Mutating an antibody against a Vagococcus DUF1617 protein

Our target is a DUF1617 family protein from Vagococcus, possibly just one domain of it. The site is a largely helical surface with loops at its edges, mixing hydrophobic and charged side chains.

Here is the target: MKLTITNLQVLNFTQFFNVVSAKGKHARAVAKFMKLVEAKRQEYAEDEYKIVNEYGVKDEDGQLIDPTTYNFRAEDAYKAGKEMMILKNEEVVIDLTEFEPYMSNLIEAIENNNAELKGNDLLIFDELLTELEKLGGN

And here is the starting antibody Fv, with its heavy and light variable domains: VH: QVQLVESGGGVVQPGRSLRLSCAASGFIISTADMHWVRQAPGKGLEWVALIFFTGGQIYYSDSVKGRFTISRDNSKNTLYLQLKSLRPDDTAVYYCVGDTFTPNGEPINHWGQGTLVTVSS VL: DIQMTQSPSSLSASIGDRVTITCRASRHIDDLLNWYQHKPGRAPKLLIYEASNLQAGVPSRFSGSGSGTDFTFTISSLQPEDFATYYCQQGYPDNFAFGGGTKVDIK

Predicted complex (target, then binder):
Amino acid sequence: MKLTITNLQVLNFTQFFNVVSAKGKHARAVAKFMKLVEAKRQEYAEDEYKIVNEYGVKDEDGQLIDPTTYNFRAEDAYKAGKEMMILKNEEVVIDLTEFEPYMSNLIEAIENNNAELKGNDLLIFDELLTELEKLGGN
Amino acid sequence: QVQLVESGGGVVQPGRSLRLSCAASGFIISTADMHWVRQAPGKGLEWVALIFFTGGQIYYSDSVKGRFTISRDNSKNTLYLQLKSLRPDDTAVYYCVGDTFTPNGEPINHWGQGTLVTVSS
Amino acid sequence: DIQMTQSPSSLSASIGDRVTITCRASRHIDDLLNWYQHKPGRAPKLLIYEASNLQAGVPSRFSGSGSGTDFTFTISSLQPEDFATYYCQQGYPDNFAFGGGTKVDIK
């Protein structure tokens, strides 16, 4: 069982779990899944930093002005933007073989979350369940 | 299926303001550079404004700088253009455009169908 | 600001002809130049990116070349569906200027 998602989905799913509340077996399933996704988020963060450090606007001391908003130098902006977009759209594979026994508990935790979702969180919720349901194939 | 759908066009008097919206579906605008491009009747394409996928860098053509404001709301997956101090020569079809790249480095370029802005007395 | 000078402004050609359109940038833009096709009542379509790369799904009769300031777009054998206006567009993010366009009419 393998989950194939983009780096952008890794970022969005990591952030989405901040609004998920769970207990017992559901909390355990969420925590185990979050560890797998976090490993991919860390790999992404390393690759992102390389691009931002290469092309980012720096102050007179050579330090990045704002690494979180990707303020690229004008002459590099096309190339930097292209590299960042490629990176965000690249897919990663998460091996869920050992996670399979927790899958139904994870889906239940997401579906039964009592938090009221709105805006982008609604879109991420639907996208996450769609990806997990493809794998659940019961 | 990717769609970019512009709205907010109409007929207005010189000196007035409009706000254009571009709603995206099947396409995540936070991964793309977003543009407005316009075409006046009988004229060619004119680039108007760009907001980078980061939201931090914004550029305008000289013809609109100081009068138009591009912005986006990633939570609504929507791009905006605020048009102030409109002139008759701002009359055009306004297109929403999204540019990104596949993992293989091939461009993805999407255009809306446009919304007409007519500035006349 | 970068200015894009595109020529000719219009041309007429027969089916099967080789058509050539040129674009000159007012300063060096490396290979950051795109070519678009625009038909009345439709959204513009990207054909060529980064001066010479063919967009996926675009017929191989379309091609582009050049770097620096001088760029060329070619249709090797004009087809009836190629009746359109063609635009060059420079890809620097601080000014995405278009050329003035070339209207291609089939004789």

None of these antibodies has been made or assayed, so every structure and every effect on binding is a prediction. Numbering runs sequentially along each chain, not by an antibody scheme. I call antibody residues heavy or light, and any residue without that label belongs to the target. Each mutant is compared with the parent, the best design so far.

We begin with light L32H, in CDR-L1, where the leucine rests against the target's Tyr78. The mutant ranks worse. Histidine still meets Tyr78, and light Tyr92 gains contacts, but light Glu50 and heavy Gln57 lose packing. A nonpolar neighbor may suit the tyrosine ring better.

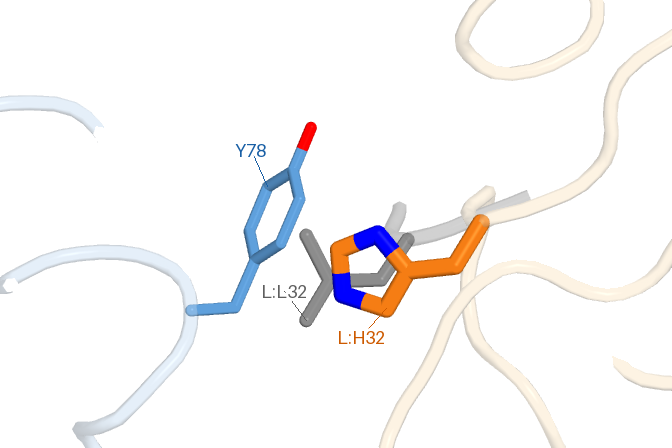
Light L32H beside Tyr78, with the old side chain gray, the new one orange and the target blue. Each close-up shows one of several predicted models, with close polar atoms joined by dashes; the description keeps to bonds found in a majority of the models.

Heavy F101L changes a CDR-H3 phenylalanine that lies against Tyr78, Lys82 and Met85 while its backbone hydrogen-bonds to Asn89. This is predicted to destabilize the complex greatly. No reliable binding arrangement emerges, perhaps because leucine, though hydrophobic, lacks the ring's broad, flat face.

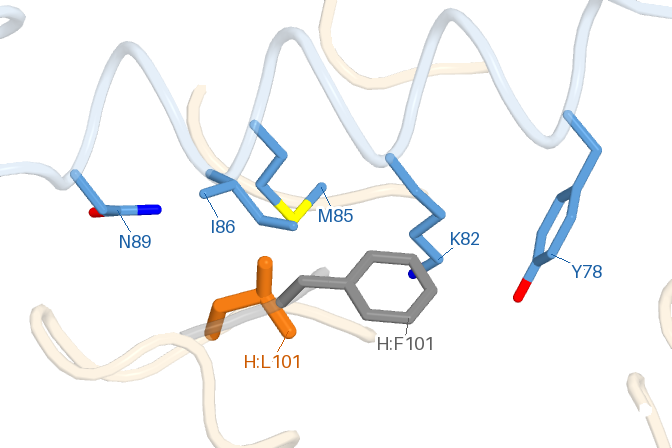
Heavy F101L with Tyr78, Lys82, Met85, Ile86 and Asn89.

Next we pair heavy D33S with light E50D. The aspartate contacts Met85, and the glutamate packs against Tyr78, hydrogen-bonds to it and forms a salt bridge with Lys82. The pair ranks far worse, and the antibody cannot be placed with confidence. A shorter acid might fail to reach its partners, but either mutation could be responsible.

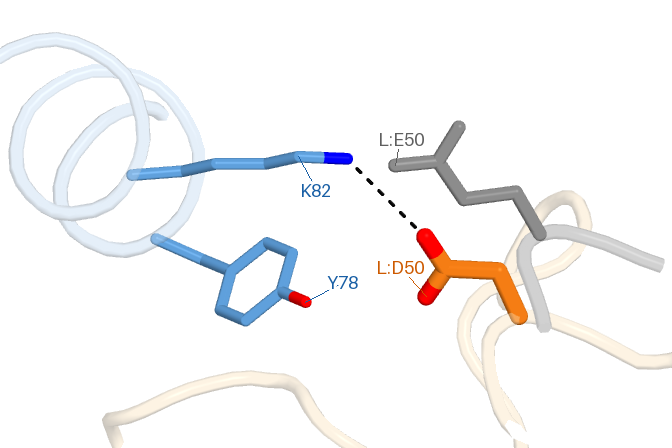
Light E50D with Tyr78 and Lys82.

Heavy Q57R comes with light P93G. The glutamine, in CDR-H2, lies along Asn71 and Phe72 and hydrogen-bonds to the latter's backbone, while the proline, in CDR-L3, touches Ala77. The ranking hardly moves, so we keep the parent. Arginine retains the backbone bond and adds one to Asn71, but gives up the packing. Glycine only grazes Ala74, and heavy Phe52 loses Ala77. Gains and losses may cancel.

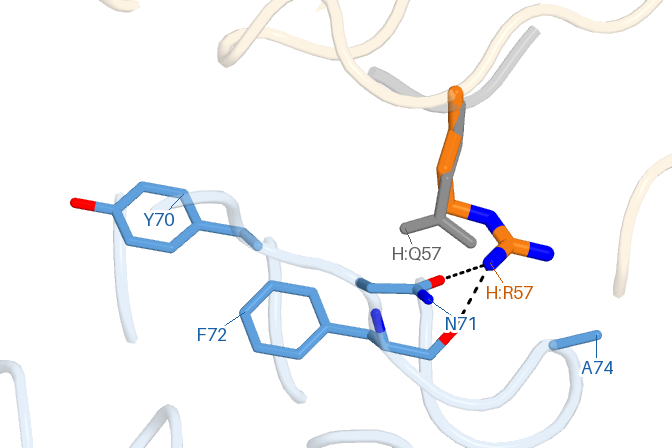
Heavy Q57R with Tyr70, Asn71, Phe72 and Ala74.

Now take heavy T54I with heavy P103K. The threonine, in CDR-H2, contacts Tyr70 and hydrogen-bonds to the backbone of Thr69. The proline, in CDR-H3, sits against Asn89 and Glu90. Predicted stability is about the same, and the parent stays. Isoleucine extends the packing to Phe72 and Met84, and lysine adds a salt bridge with Glu91. Against that, the Thr69 bond goes and heavy Gln57 loses its contacts, which may offset the additions.

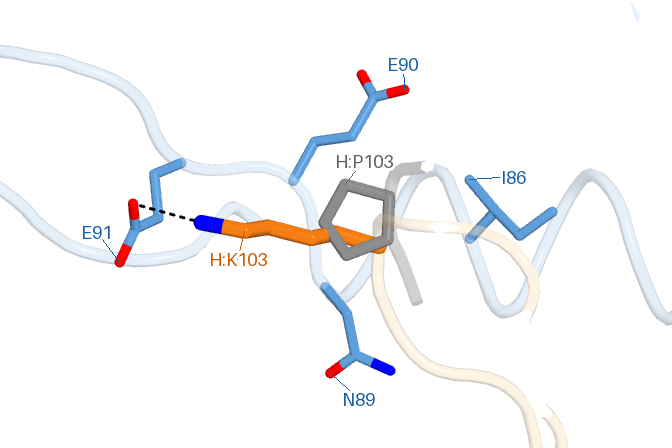
Heavy P103K with Ile86, Asn89, Glu90 and Glu91.

Heavy T100V swaps a hydroxyl for a methyl on a CDR-H3 residue that only brushes Met85 and Asn89. The mutant ranks far worse and has no dependable pose. Such faint contacts do not explain this, though the hydroxyl might help hold the loop in shape.

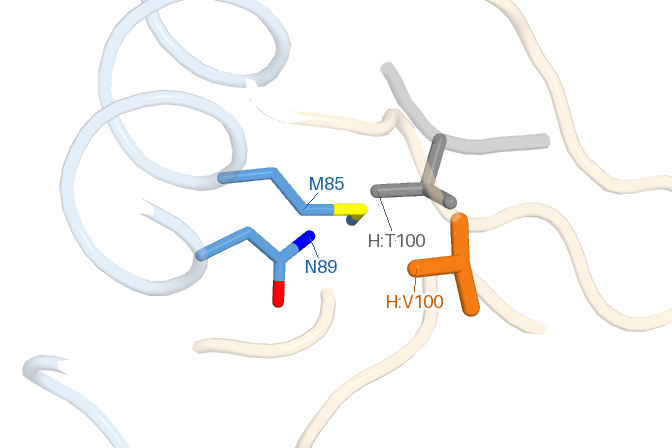
Heavy T100V with Met85 and Asn89.

Heavy F101Y adds a hydroxyl to the ring that meets Tyr78, Lys82 and Met85. It is predicted to destabilize the complex, and the antibody's placement becomes uncertain. The penalty is smaller than with leucine, suggesting that the ring helps but a polar tip fits poorly.

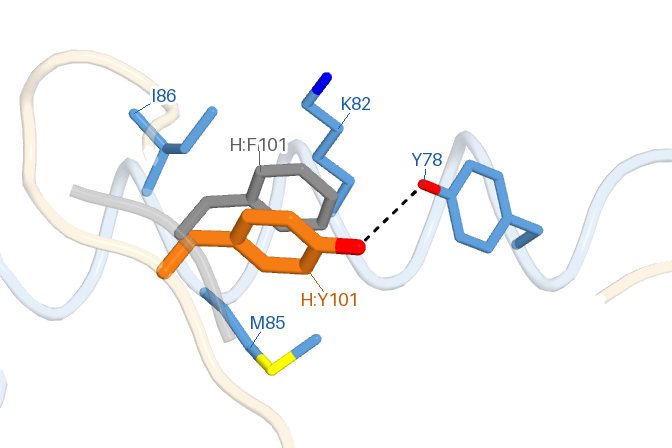
Heavy F101Y with Tyr78, Lys82, Met85 and Ile86.

Heavy F53Y makes the same substitution in CDR-H2, where phenylalanine nestles among Phe72, Gly81, Met84 and Met85. It ranks worse, with no trustworthy pose to inspect. That patch is nonpolar and probably offers a buried hydroxyl no good partner.

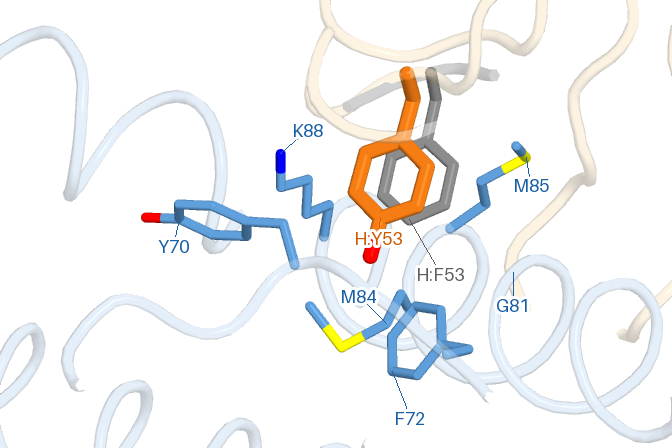
Heavy F53Y with Tyr70, Phe72, Gly81, Met84, Met85 and Lys88.

Then we have heavy T54G with heavy T100Y. The first threonine engages Thr69 and Tyr70, and the second skims Met85 and Asn89. A large destabilization is predicted, and the binding geometry is unresolved. Glycine removes a contacting side chain and tyrosine may crowd CDR-H3, but we cannot divide the blame.

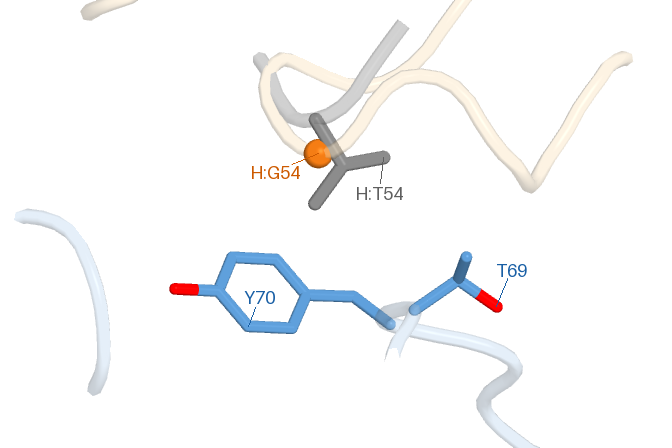
Heavy T54G with Thr69 and Tyr70.

Heavy T31N alters a CDR-H1 threonine that leans on Leu8. This mutant ranks better and becomes the parent. Asparagine packs against Met85 and Lys88 instead and hydrogen-bonds to Asn89, although heavy Gln57 loses its packing on Phe72. The longer amide seems well suited to this partly polar end of the helix.

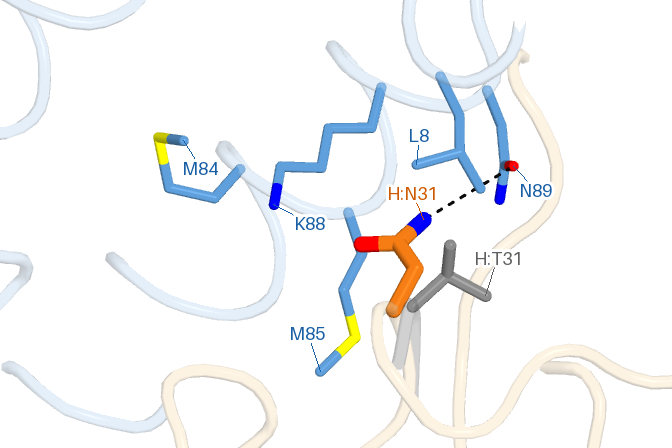
Heavy T31N with Leu8, Met84, Met85, Lys88 and Asn89.

On this parent we combine heavy F101L with heavy T102S. The phenylalanine still spans Tyr78, Lys82 and Met85, while the threonine just reaches Ile86. The combination ranks far worse and yields no convincing pose. Given leucine's earlier result, losing the ring is probably enough to account for it.

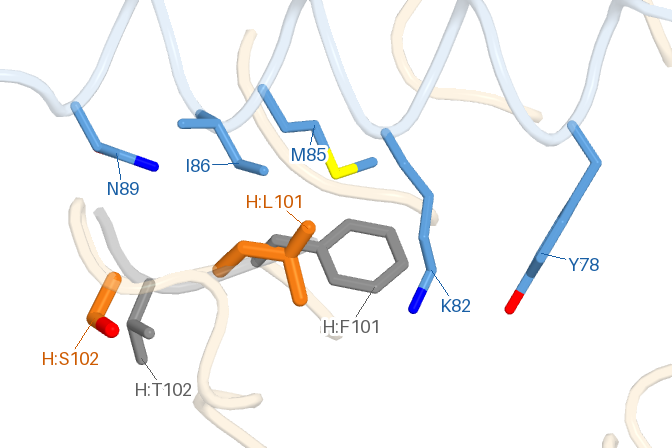
Heavy F101L and T102S with Tyr78, Lys82, Met85, Ile86 and Asn89.

Light P93G now appears alone, at a proline that in this parent only skirts Ala74 and Ala77. It is predicted to stabilize the complex, and we carry it forward. Glycine makes just a faint contact with Ala74, so contacts do not explain the gain. A freer backbone may let CDR-L3 settle. Its earlier, neutral showing came with heavy Q57R and a different parent.

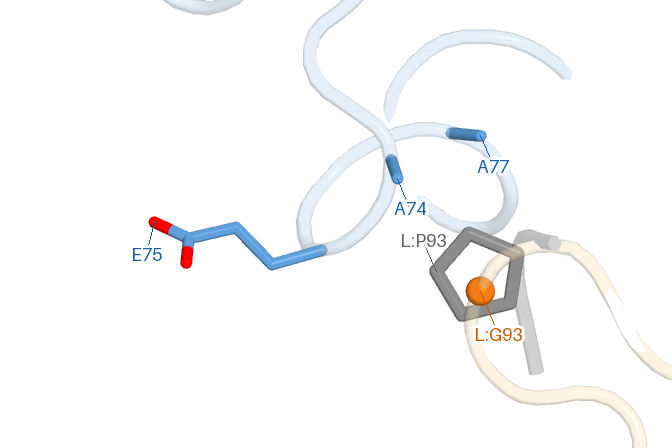
Light P93G with Ala74, Glu75 and Ala77.

Heavy F101N and heavy G105R replace the ring over Tyr78, Lys82 and Met85, and a glycine at the fringe of Lys82 and Ile86. Together they rank far worse, leaving the pose in doubt. Asparagine gives up the hydrophobic face, and arginine brings bulk and positive charge near a lysine. Either could hurt.

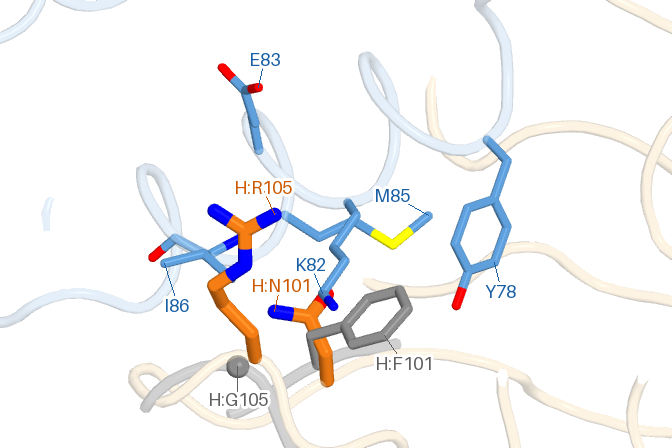
Heavy F101N and G105R, laid onto the parent's pose, with Tyr78, Lys82, Glu83, Met85 and Ile86.

Consider heavy T54I by itself, where the threonine now simply rests on Tyr70. The mutant ranks worse. Isoleucine also reaches Phe72, Ala80, Gly81 and Met84, and some contacts appear elsewhere, but heavy Ile28 leaves Leu8 and heavy Asn31 loses its packing and a backbone hydrogen bond at Met85. As in the earlier pairing, extra bulk here seems to dislodge neighbors.

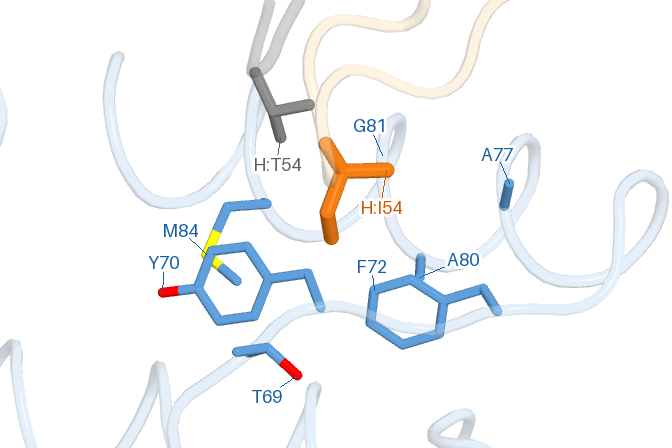
Heavy T54I with Thr69, Tyr70, Phe72, Ala77, Ala80, Gly81 and Met84.

Heavy T100S and heavy P103A trim the threonine that brushes Met85 and Asn89 and the proline against Asn89 and Glu90. Here the prediction is a more stable complex, and both mutations pass into the parent. Serine and alanine keep the same partners, and heavy Asn31 actually loses its bond to Asn89, so the contacts offer no explanation. Serine retains the hydroxyl that valine lacked, and alanine may relax the loop, but neither can take the credit alone.

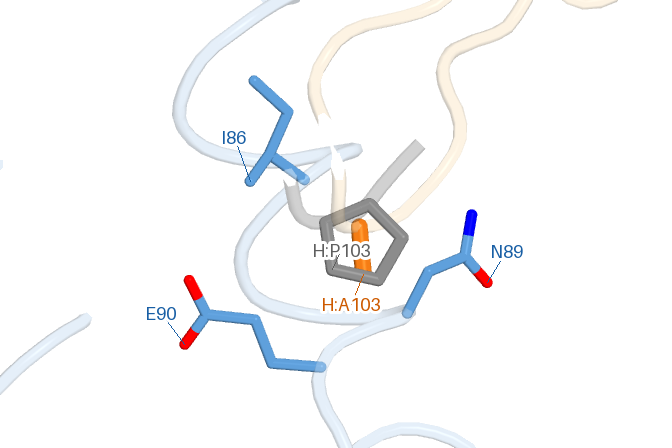
Heavy P103A with Ile86, Asn89 and Glu90.

Heavy F101M puts a flexible hydrophobic chain in place of the ring on Tyr78, Lys82 and Met85. It ranks far worse. Methionine keeps Lys82, Met85 and the backbone bond to Asn89, and picks up Ile86, but it misses Tyr78. Heavy Asn31 also loses its bond to the Met85 backbone. Again, hydrophobicity without the ring's shape appears insufficient.

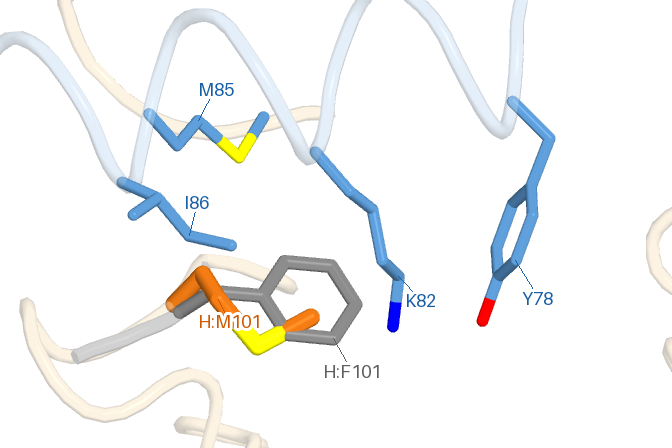
Heavy F101M with Tyr78, Lys82, Met85 and Ile86.

Heavy F52L comes with light G91L. The phenylalanine, in CDR-H2, contacts Phe72 and Ala77, and the glycine, in CDR-L3, is scarcely in touch with Tyr78. Predicted stability is essentially unchanged, so the parent stands. Heavy Leu52 keeps only Ala77, while light Leu91 packs against Tyr78. Heavy Thr54 gains Phe72 and heavy Tyr59 gains Ala74, but heavy Asn31 loses its Met85 backbone bond. It looks like an even trade.

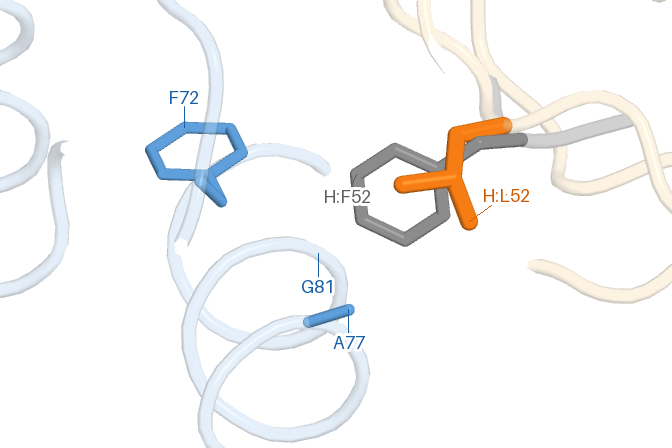
Heavy F52L with Phe72, Ala77 and Gly81.

The best design overall therefore carries heavy T31N, T100S and P103A, with light P93G. It ranks far better than the start, and its interface is predicted with confidence.

Here is its sequence: VH: QVQLVESGGGVVQPGRSLRLSCAASGFIISNADMHWVRQAPGKGLEWVALIFFTGGQIYYSDSVKGRFTISRDNSKNTLYLQLKSLRPDDTAVYYCVGDSFTANGEPINHWGQGTLVTVSS VL: DIQMTQSPSSLSASIGDRVTITCRASRHIDDLLNWYQHKPGRAPKLLIYEASNLQAGVPSRFSGSGSGTDFTFTISSLQPEDFATYYCQQGYGDNFAFGGGTKVDIK

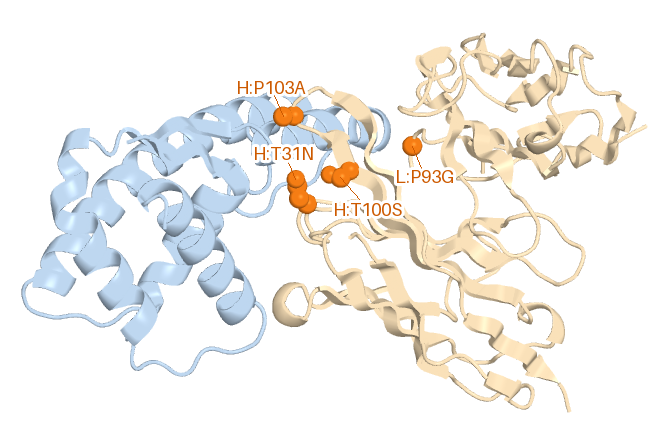
The whole final complex, with the target pale blue, the antibody pale orange and the side chains that differ from the start as orange spheres.

So what does this target want? The predictions favor two phenylalanines against its helix: heavy Phe101 over Tyr78, Lys82 and Met85, and heavy Phe53 among Phe72, Gly81, Met84 and Met85. They favor an amide at heavy 31, beside Met85 and Lys88, and a nonpolar light Leu32 against Tyr78. Light Glu50, reaching Tyr78 and Lys82, and heavy Asp33, on Met85, look worth keeping, although they were only changed together. Heavy Gln57 supplies a hydrogen bond to the Phe72 backbone, as arginine also can.

Around that core, the predictions lean toward small residues: glycine at light 93, and serine at heavy 100 paired with alanine at heavy 103. They argue against adding a hydroxyl to either key ring, giving up the ring at heavy 101, removing the hydroxyl at heavy 100, or putting isoleucine at heavy 54, where new packing comes at the neighbors' expense.